# Fitting a minibinder to a bacterial plasmid recombination protein

The binder covers a mixed surface on a bacterial plasmid recombination protein: an extended stretch near the N-terminus, partly loop and partly strand, and the side of a neighboring helix. Hydrophobic and charged side chains both line this surface.

Target sequence: MKVNYKNTMSISFKKSTKNTSLKHNNRELSETEKENEWHNHIDFERTHLNKTLVRKDIKEMYEDVFGEAVEEYNAKQKRKDRVIKNYYSKVLKDKKLETQREFIIQVGDMKDFQGDDCEGKWNKANEILEKYVEHFEERNPNLKIYNAVIHNDESSPHLHVNVVPMASGYKRGLQ

Starting minibinder, 65 residues: MEEVRLDVNPSGVGTVRFYVDGDEEFSRETISFEELIEDLVKRGGDESRFEEVLYAFMLMIARMN

The predicted pose of the binder on its target:
């Protein structure tokens, strides 16, 4: 027997492997860029309410995650043309490999966060999103977060998490 | 782009939908929070394990209603 679905709320989890705009995600926009139609949904008077949970340069993350494996690989190469000089650049140019992935988590939608007395709902949603990030790498040991930001300057709260994927098994080291 | 959308009440009863590039690949009803978590973990592997997020989300919905 089906249950009547009353008092439901939505949550959305999106995963993308395409390159994203960290400038957009971190609101590092020029005045000219802020006037772009793409940003019409942003209330820039509220941007100070956004929360940066993690912010690390992807190239630094690549060095931290892959640097030792690259050195070990290069030490075994007898031919100079097989040495990896810049692994981030190598992955960026590869048609099959991902430099990074993005997850977007949205709690509810616009109607859930409008009107008077919504501060508690925004705060609770932020707690949920912060918890998601806090335990993310425990749940996903082959993913390392290099950028994570909660947007509170749009119609509903949502989180962008950007990660560097690693090869499973650790035995291969590189992607 | 892959997307999981949940439209559920505080007990986890409702609908789960899966999309690939905007196309719905699968949907089903769920009857409990536990069933929902088990199904999402099975389908998504490590990347879909978000039990704490779902639990906190369900508590938020319950407190708002």
């Amino acid at each position: 027997m089906k249950v009547n679905y009353k008092n439901t709320m939505s949550i959305s989890f999106k995963k993308s492997t395409k390159n994203t705009s960290l400038k957009h995600n971190n609101r590092e926009l020029s005045e000219t860029e802020k006037e772009n139609e793409w940003h019409n949904h942003i209330d820039f008077e509220r941007t100070h309410l956004n929360k940066t949970l993690v912010r690390k340069d992807i190239k630094e993350m690549y060095e931290d995650v892959f640097g030792e494996a690259v050195e070990e690989y290069n030490a075994k190469q007898k031919r100079k043309d097989r040495v990896i000089k810049n692994y981030y650049s190598k992955v960026l140019k590869d048609k099959k490999l991902e430099t990074q992935r993005e997850f977007i988590i949205q709690v509810g939608d616009m109607k859930d966060f409008q009107g008077d007395d919504c501060e508690g709902k925004w705060n609770k949603a932020n707690e949920i999103l912060e918890k998601y990030v806090e335990h993310f790498e425990e749940r996903n040991p082959n993913l390392k977060i290099y950028n994570a930001v909660i947007h509170n300057d749009e119609s509903s709260p949502h989180l962008h998490v950007n990660v560097v994927p690693m090869a499973s098994g650790y035995k291969r080291g590189l992607q | 782009m892959e997307e999981v959308r949940l439209d559920v009440n505080p007990s986890g009863v409702g609908t789960v939908r899966f999309y690939v590039d905007g196309d719905e690949e699968f949907s089903r009803e769920t009857i409990s929070f536990e069933e929902l978590i088990e199904d999402l973990v099975k389908r998504g592997g490590d990347e879909s394990r978000f039990e704490e997020v779902l639990y906190a989300f369900m508590l938020m919905i319950a407190r708002m209603n």

Every structure and every verdict on binding here is computed, and none is measured.

At the start, the binder's first strand pairs with the target's backbone from M9 to K15, while its second helix lies against target M9, I11, F13 and I128. Each step makes one or more swaps in the baseline, the best design so far. Swaps always refer to binder residues.

## Step 1: N9D

With N9D, the binder is predicted to end up binding worse. N9, on the first strand, only grazes target K6, N7 and T8, yet the aspartate variant has no reliable pose. Such faint contacts do not explain the loss. The baseline stands.

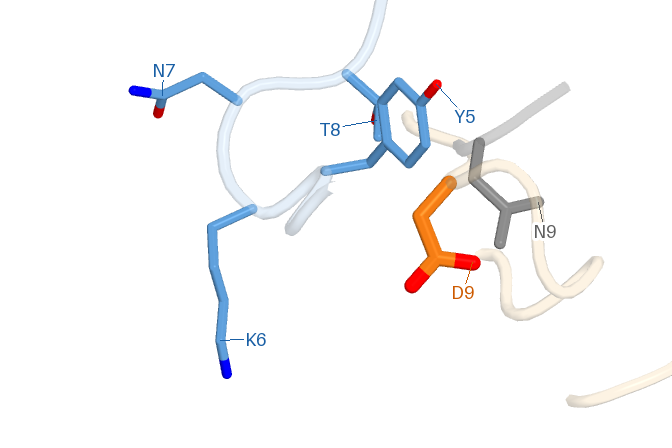
N9D beside target Y5, K6, N7 and T8, with the old side chain gray, the new one orange and target residues blue. Here and below, any dashes link polar atoms that lie close in one sampled model; the discussion ignores those that don't recur across predictions.

## Step 2: M64F

The M64F mutant is classed as affinity-enhancing in the prediction. At the end of the second helix, methionine hardly reaches target M9 and K121. Phenylalanine rests against target M9, K124 and I128, although binder M60 loses touch with target V107. The broad, rigid ring probably fills this largely hydrophobic patch better. M64F enters the baseline.

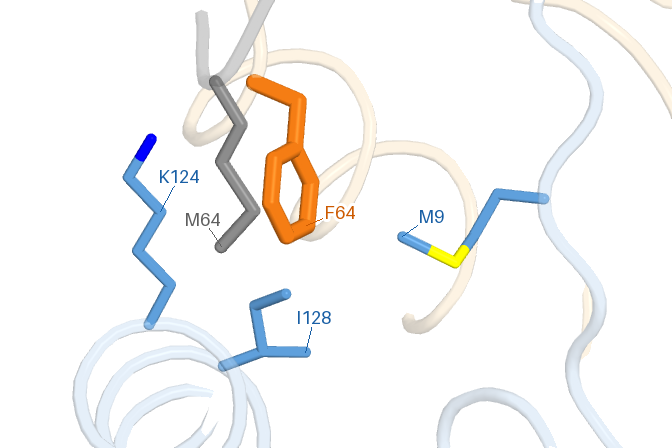
M64F with target M9, K124 and I128, the old binder laid onto the new pose.

## Step 3: M1G and F64K

M1G with F64K is a probable impairment, and a large one, in the model. No dependable pose remains. Glycine removes the N-terminal side chain that lay on target K14, and lysine replaces the ring with a positive charge near target K124. Either could be responsible, and neither is kept.

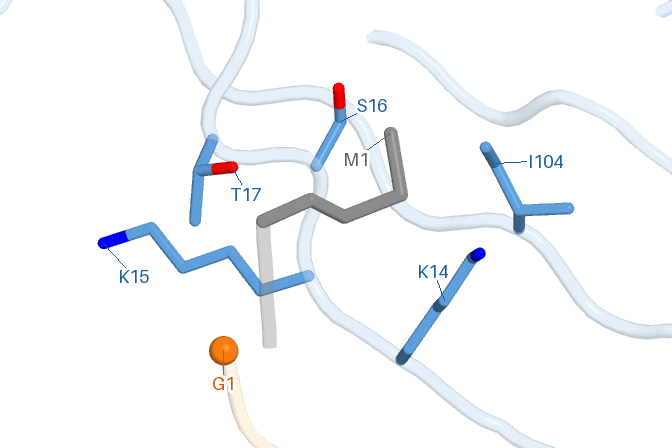
M1G near target K14, K15, S16, T17 and I104.

## Step 4: G14I and V53A

For the G14I and V53A variant, the interface is predicted to bind far better. On the second strand, G14 brushed target Y5, whereas I14 has no lasting target contact. On the second helix, A53 touches target F13 as valine did.

The first strand's contacts rearrange: binder D7 meets target S10 and binder V8 meets target Y5 and T8, while some earlier contacts go, including V8's backbone bond to target M9. Isoleucine may steady the binder's sheet, or alanine may let the helix settle closer, but the two cannot be separated. Both are carried forward.

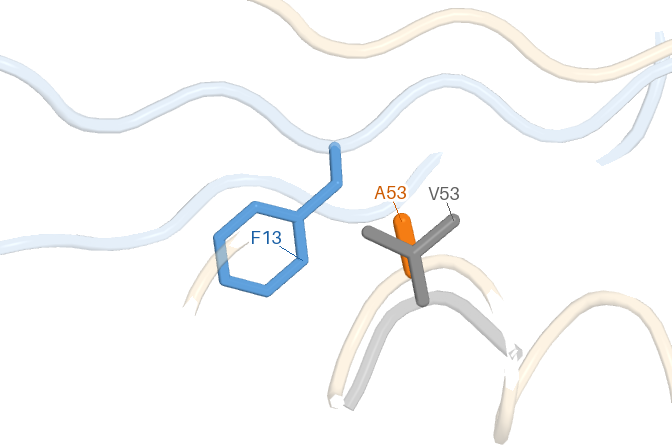
V53A next to target F13.

## Step 5: L59F

For L59F, predicted binding is far lower. Both side chains lie against K131 and Y132 on the target's helix. With the partners unchanged, the likely trouble is shape: the ring may be too bulky where leucine fits. L59 stays.

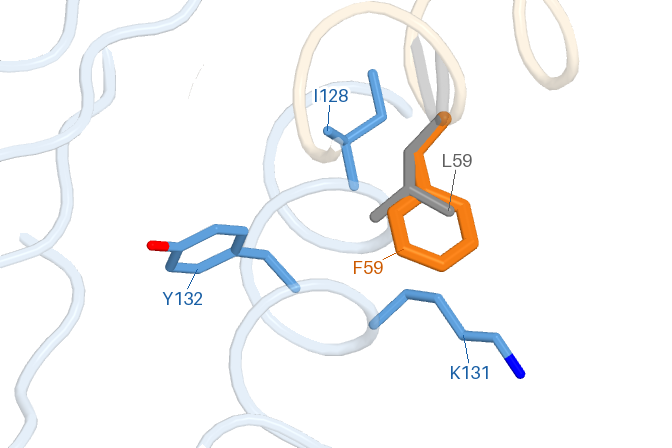
L59F with target I128, K131 and Y132.

## Step 6: N9D

With N9D on the present baseline, the binder is expected to bind about as well as before. N9 skims target Y5, and D9 skims target V3 and T8. Binder V8 regains its backbone bond to target M9, while binder M60 loses target T8. The contrast with step 1 suggests that a swap's cost depends on the rest of the design. It is not adopted.

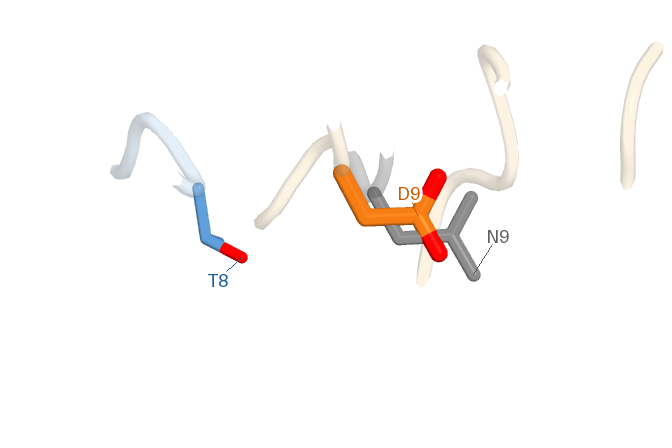
N9D beside target T8.

## Step 7: F57W

The prediction classes F57W as affinity-reducing. Either ring on the second helix sits against target I11, so the larger indole finds no new partner and may crowd the space beside the target's strand. The baseline keeps F57.

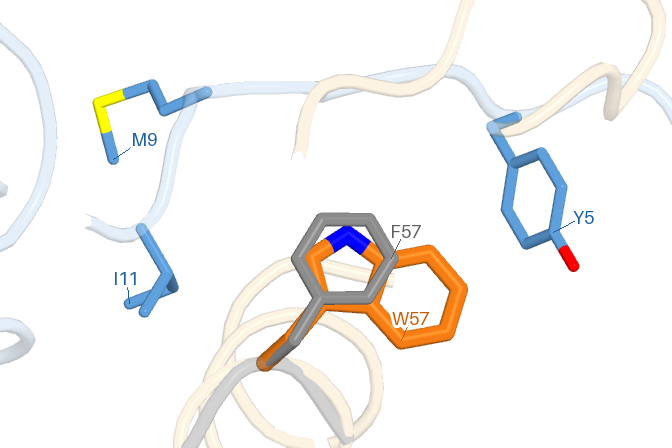
F57W with target Y5, M9 and I11.

## Step 8: F33I

F33I is a probable wash for computed binding. Neither residue at this first-helix position holds a contact with the target, which may explain the indifference. Elsewhere, binder M1 gains a hydrogen bond to target T17, and binder N65 loses one to target N4. The swap is set aside.

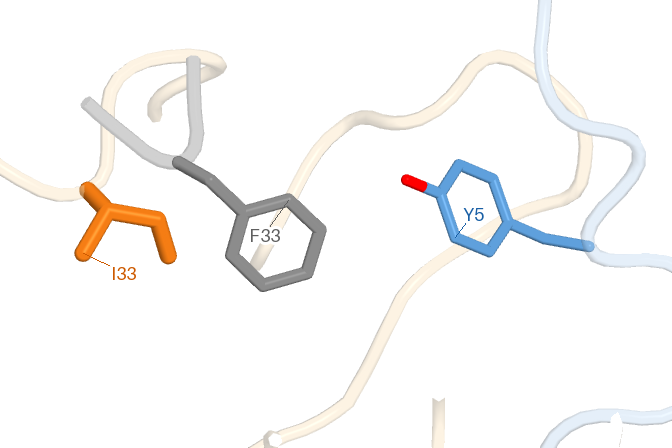
F33I, shown with target Y5.

## Step 9: D7E and S48Q

The D7E and S48Q variant is predicted to bind much as the baseline does. On the first strand, the longer glutamate touches target T8 as well as S10. On the second helix, glutamine forms a hydrogen bond to target N140, where serine had no stable partner. Losses may offset these gains, since binder V8 and M60 both leave target T8. The baseline is unchanged.

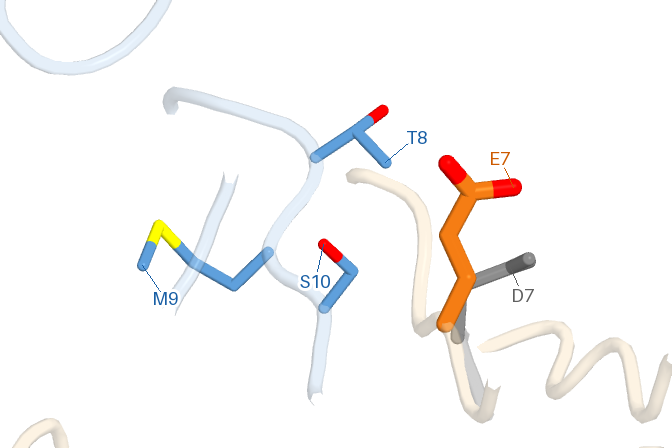
D7E with target T8, M9 and S10.

## Step 10: A53R, M60S and F64Q

For A53R, M60S and F64Q together, modelled binding is far lower, and no credible pose emerges. A53 lay on target F13, M60 on target T8, M9, I11 and I128, and F64 on target N7, M9, K124 and I128. Turning all three polar plausibly strips the helix of its hydrophobic grip, though no single swap can be blamed. All are dropped.

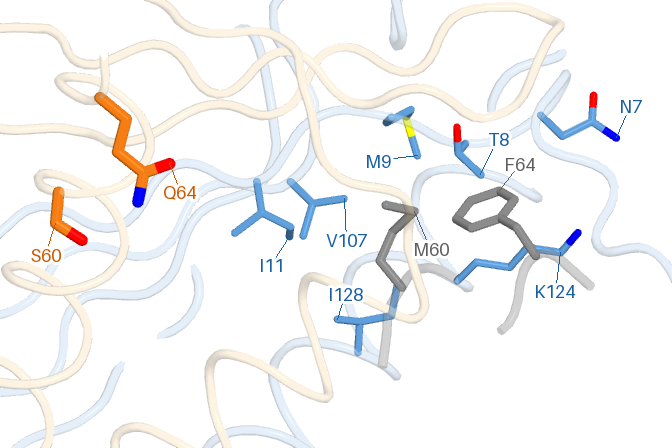
F64Q and M60S with target N7, T8, M9, I11, V107, K124 and I128, the variant laid onto the earlier design's pose.

## Step 11: N9Y

With N9Y, the binder ends up binding about as well as before in the model. Asparagine scarcely met target Y5, while tyrosine leans on target T8. Binder V8 and M60 give up their own contacts with that threonine, so the result looks like an even exchange. N9 remains.

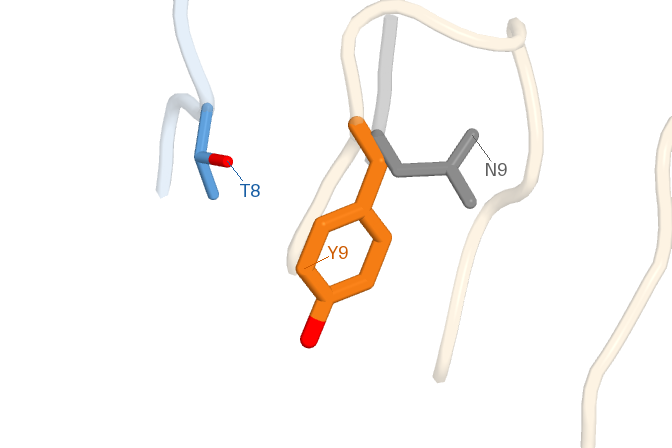
N9Y beside target T8.

## Step 12: V4T, V8A and F64L

The mutant carrying V4T, V8A and F64L is predicted to be strongly affinity-reducing. T4 preserves the backbone bond to target F13. A8 forms hydrogen bonds to target T8 and M9 but loses valine's packing against target Y5 and T8. Of the ring's former partners, L64 retains only target I128.

The pose shifts, and binder M60 comes off target T8 and I11. Added hydrogen bonds apparently cannot repay the lost packing, though each swap's share is unknown. None is kept.

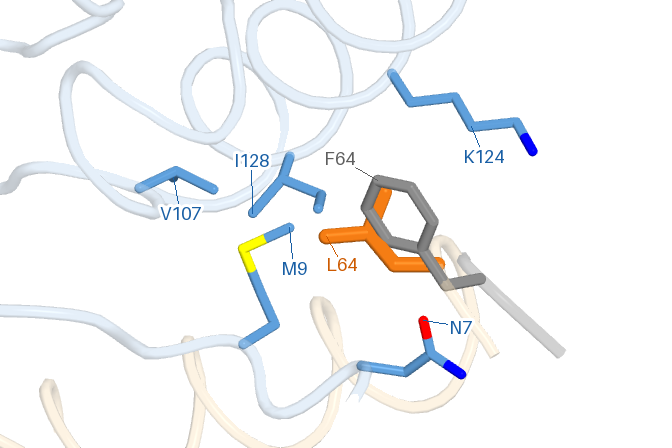
F64L with target N7, M9, V107, K124 and I128.

## Step 13: E3I and N9K

By prediction, E3I with N9K is a probable impairment of large size. The variant has no trustworthy pose. On the first strand, E3 donated its length to packing against target K14 and formed a hydrogen bond with target S12, a bond isoleucine's side chain cannot make. Lysine adds a positive charge where N9 just reached target Y5. Either change might matter, and both are discarded.

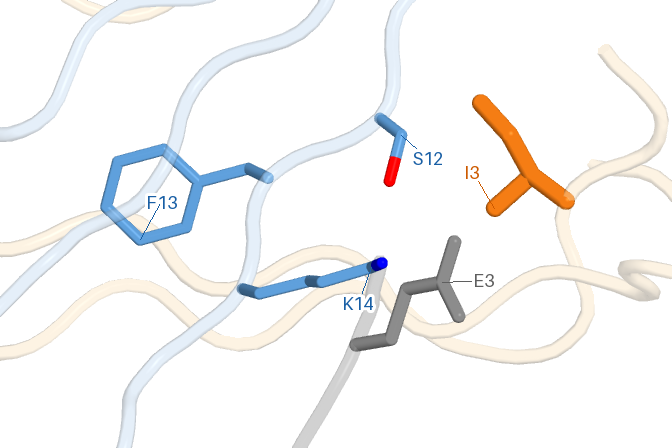
E3I with target S12, F13 and K14, the variant laid onto the earlier design's pose.

## Step 14: M1A, V4E and F57Y

For the M1A, V4E and F57Y variant, the interface is expected to bind far worse, and the binder cannot be placed with confidence. Alanine shortens the side chain that lay along target K14 and S16. Glutamate, a poorer strand former than valine, enters where the backbone pairs with target F13. Tyrosine adds a hydroxyl to the ring that met target I11. Each is a plausible cost, and the baseline holds.

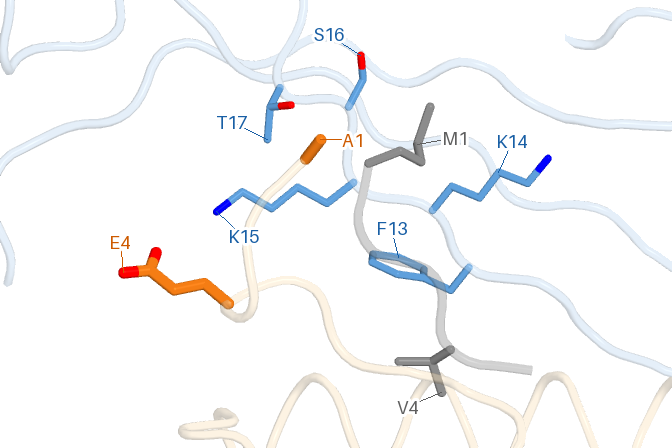
M1A and V4E with target F13, K14, K15, S16 and T17, the variant laid onto the earlier design's pose.

## Step 15: S48Q, R49M and R63K

For S48Q, R49M and R63K, all on the second helix, predicted binding is higher. Q48 again bonds to target N140. R49 touched target F13, and the uncharged M49 extends to target K14 and K15 too. K63 keeps arginine's salt bridge to target E127 and its packing on target K124 and I128, without the close like-charge approach to K124.

Less repulsion near the target's lysines may explain the gain. S48Q brought no net benefit alongside D7E, but no swap is isolated here. All three join the baseline.

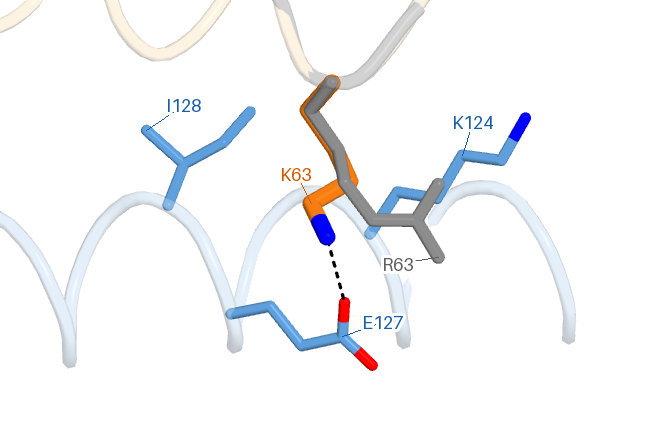
R63K with target K124, E127 and I128.

## Step 16: E2L

With E2L, the binder is predicted to end up binding better. Both residues pair with target K15 through the backbone, so that contact does not explain the gain. Nearby, binder M1 gains a hydrogen bond to target T17, binder E3 settles against target S12, and binder R5 against target S10, although binder A53 leaves target F13. Leucine may help the strand lie more snugly. The swap is kept.

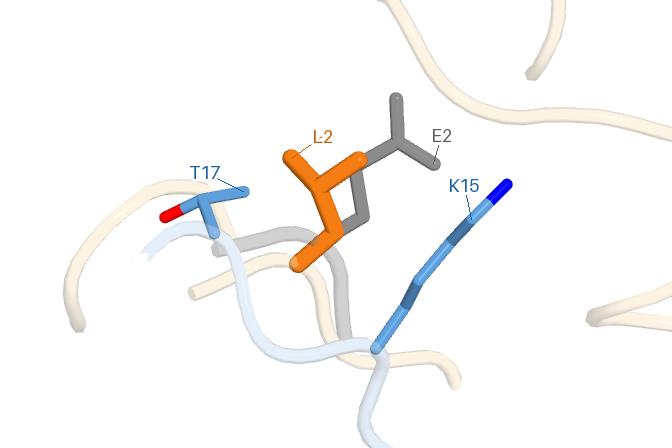
E2L with target K15 and T17.

## The resulting design

The best design carries E2L, G14I, S48Q, R49M, V53A, R63K and M64F. It is predicted to bind far better than the start, with a confidently modelled interface.

Final sequence: MLEVRLDVNPSGVITVRFYVDGDEEFSRETISFEELIEDLVKRGGDEQMFEEALYAFMLMIAKFN

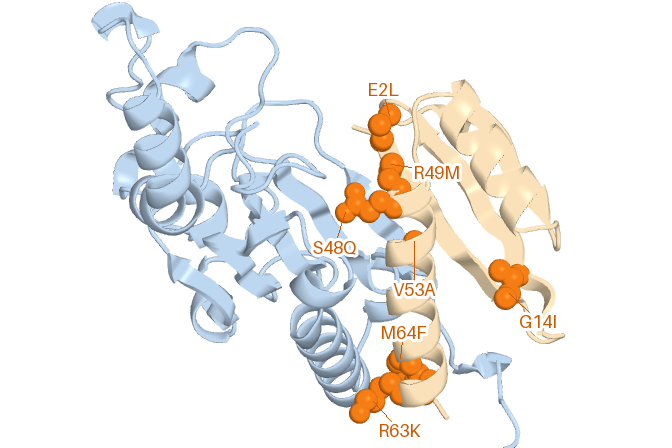
The whole final complex, with the target pale blue, the binder pale orange and side chains that differ from the start as orange spheres.

## What this target wants

The predictions favor a strand and a helix working together. Binder positions 2, 4 and 6 pair with the backbone of target K15, F13 and I11. Leucine suits position 2, and the favored designs retain M1, E3, V4 and V8.

On the helix, they favor a hydrophobic face of well-matched sizes: phenylalanine at 64 and methionine at 60 over target M9 and I128, phenylalanine at 57 on target I11, and leucine at 59 against target K131 and Y132. A53 is favored together with I14, and M49 together with Q48 and K63. Polar contacts border this face in the final model, with binder D46, E52 and K63 forming salt bridges to target K15, R139 and E127, respectively.

The predictions argue against extra bulk at 57 or 59, and against combinations that shrink the hydrophobic contacts or make them polar. Positions 9 and 33 offer no computed gain from the swaps tried, and a new hydrogen bond does not by itself guarantee one.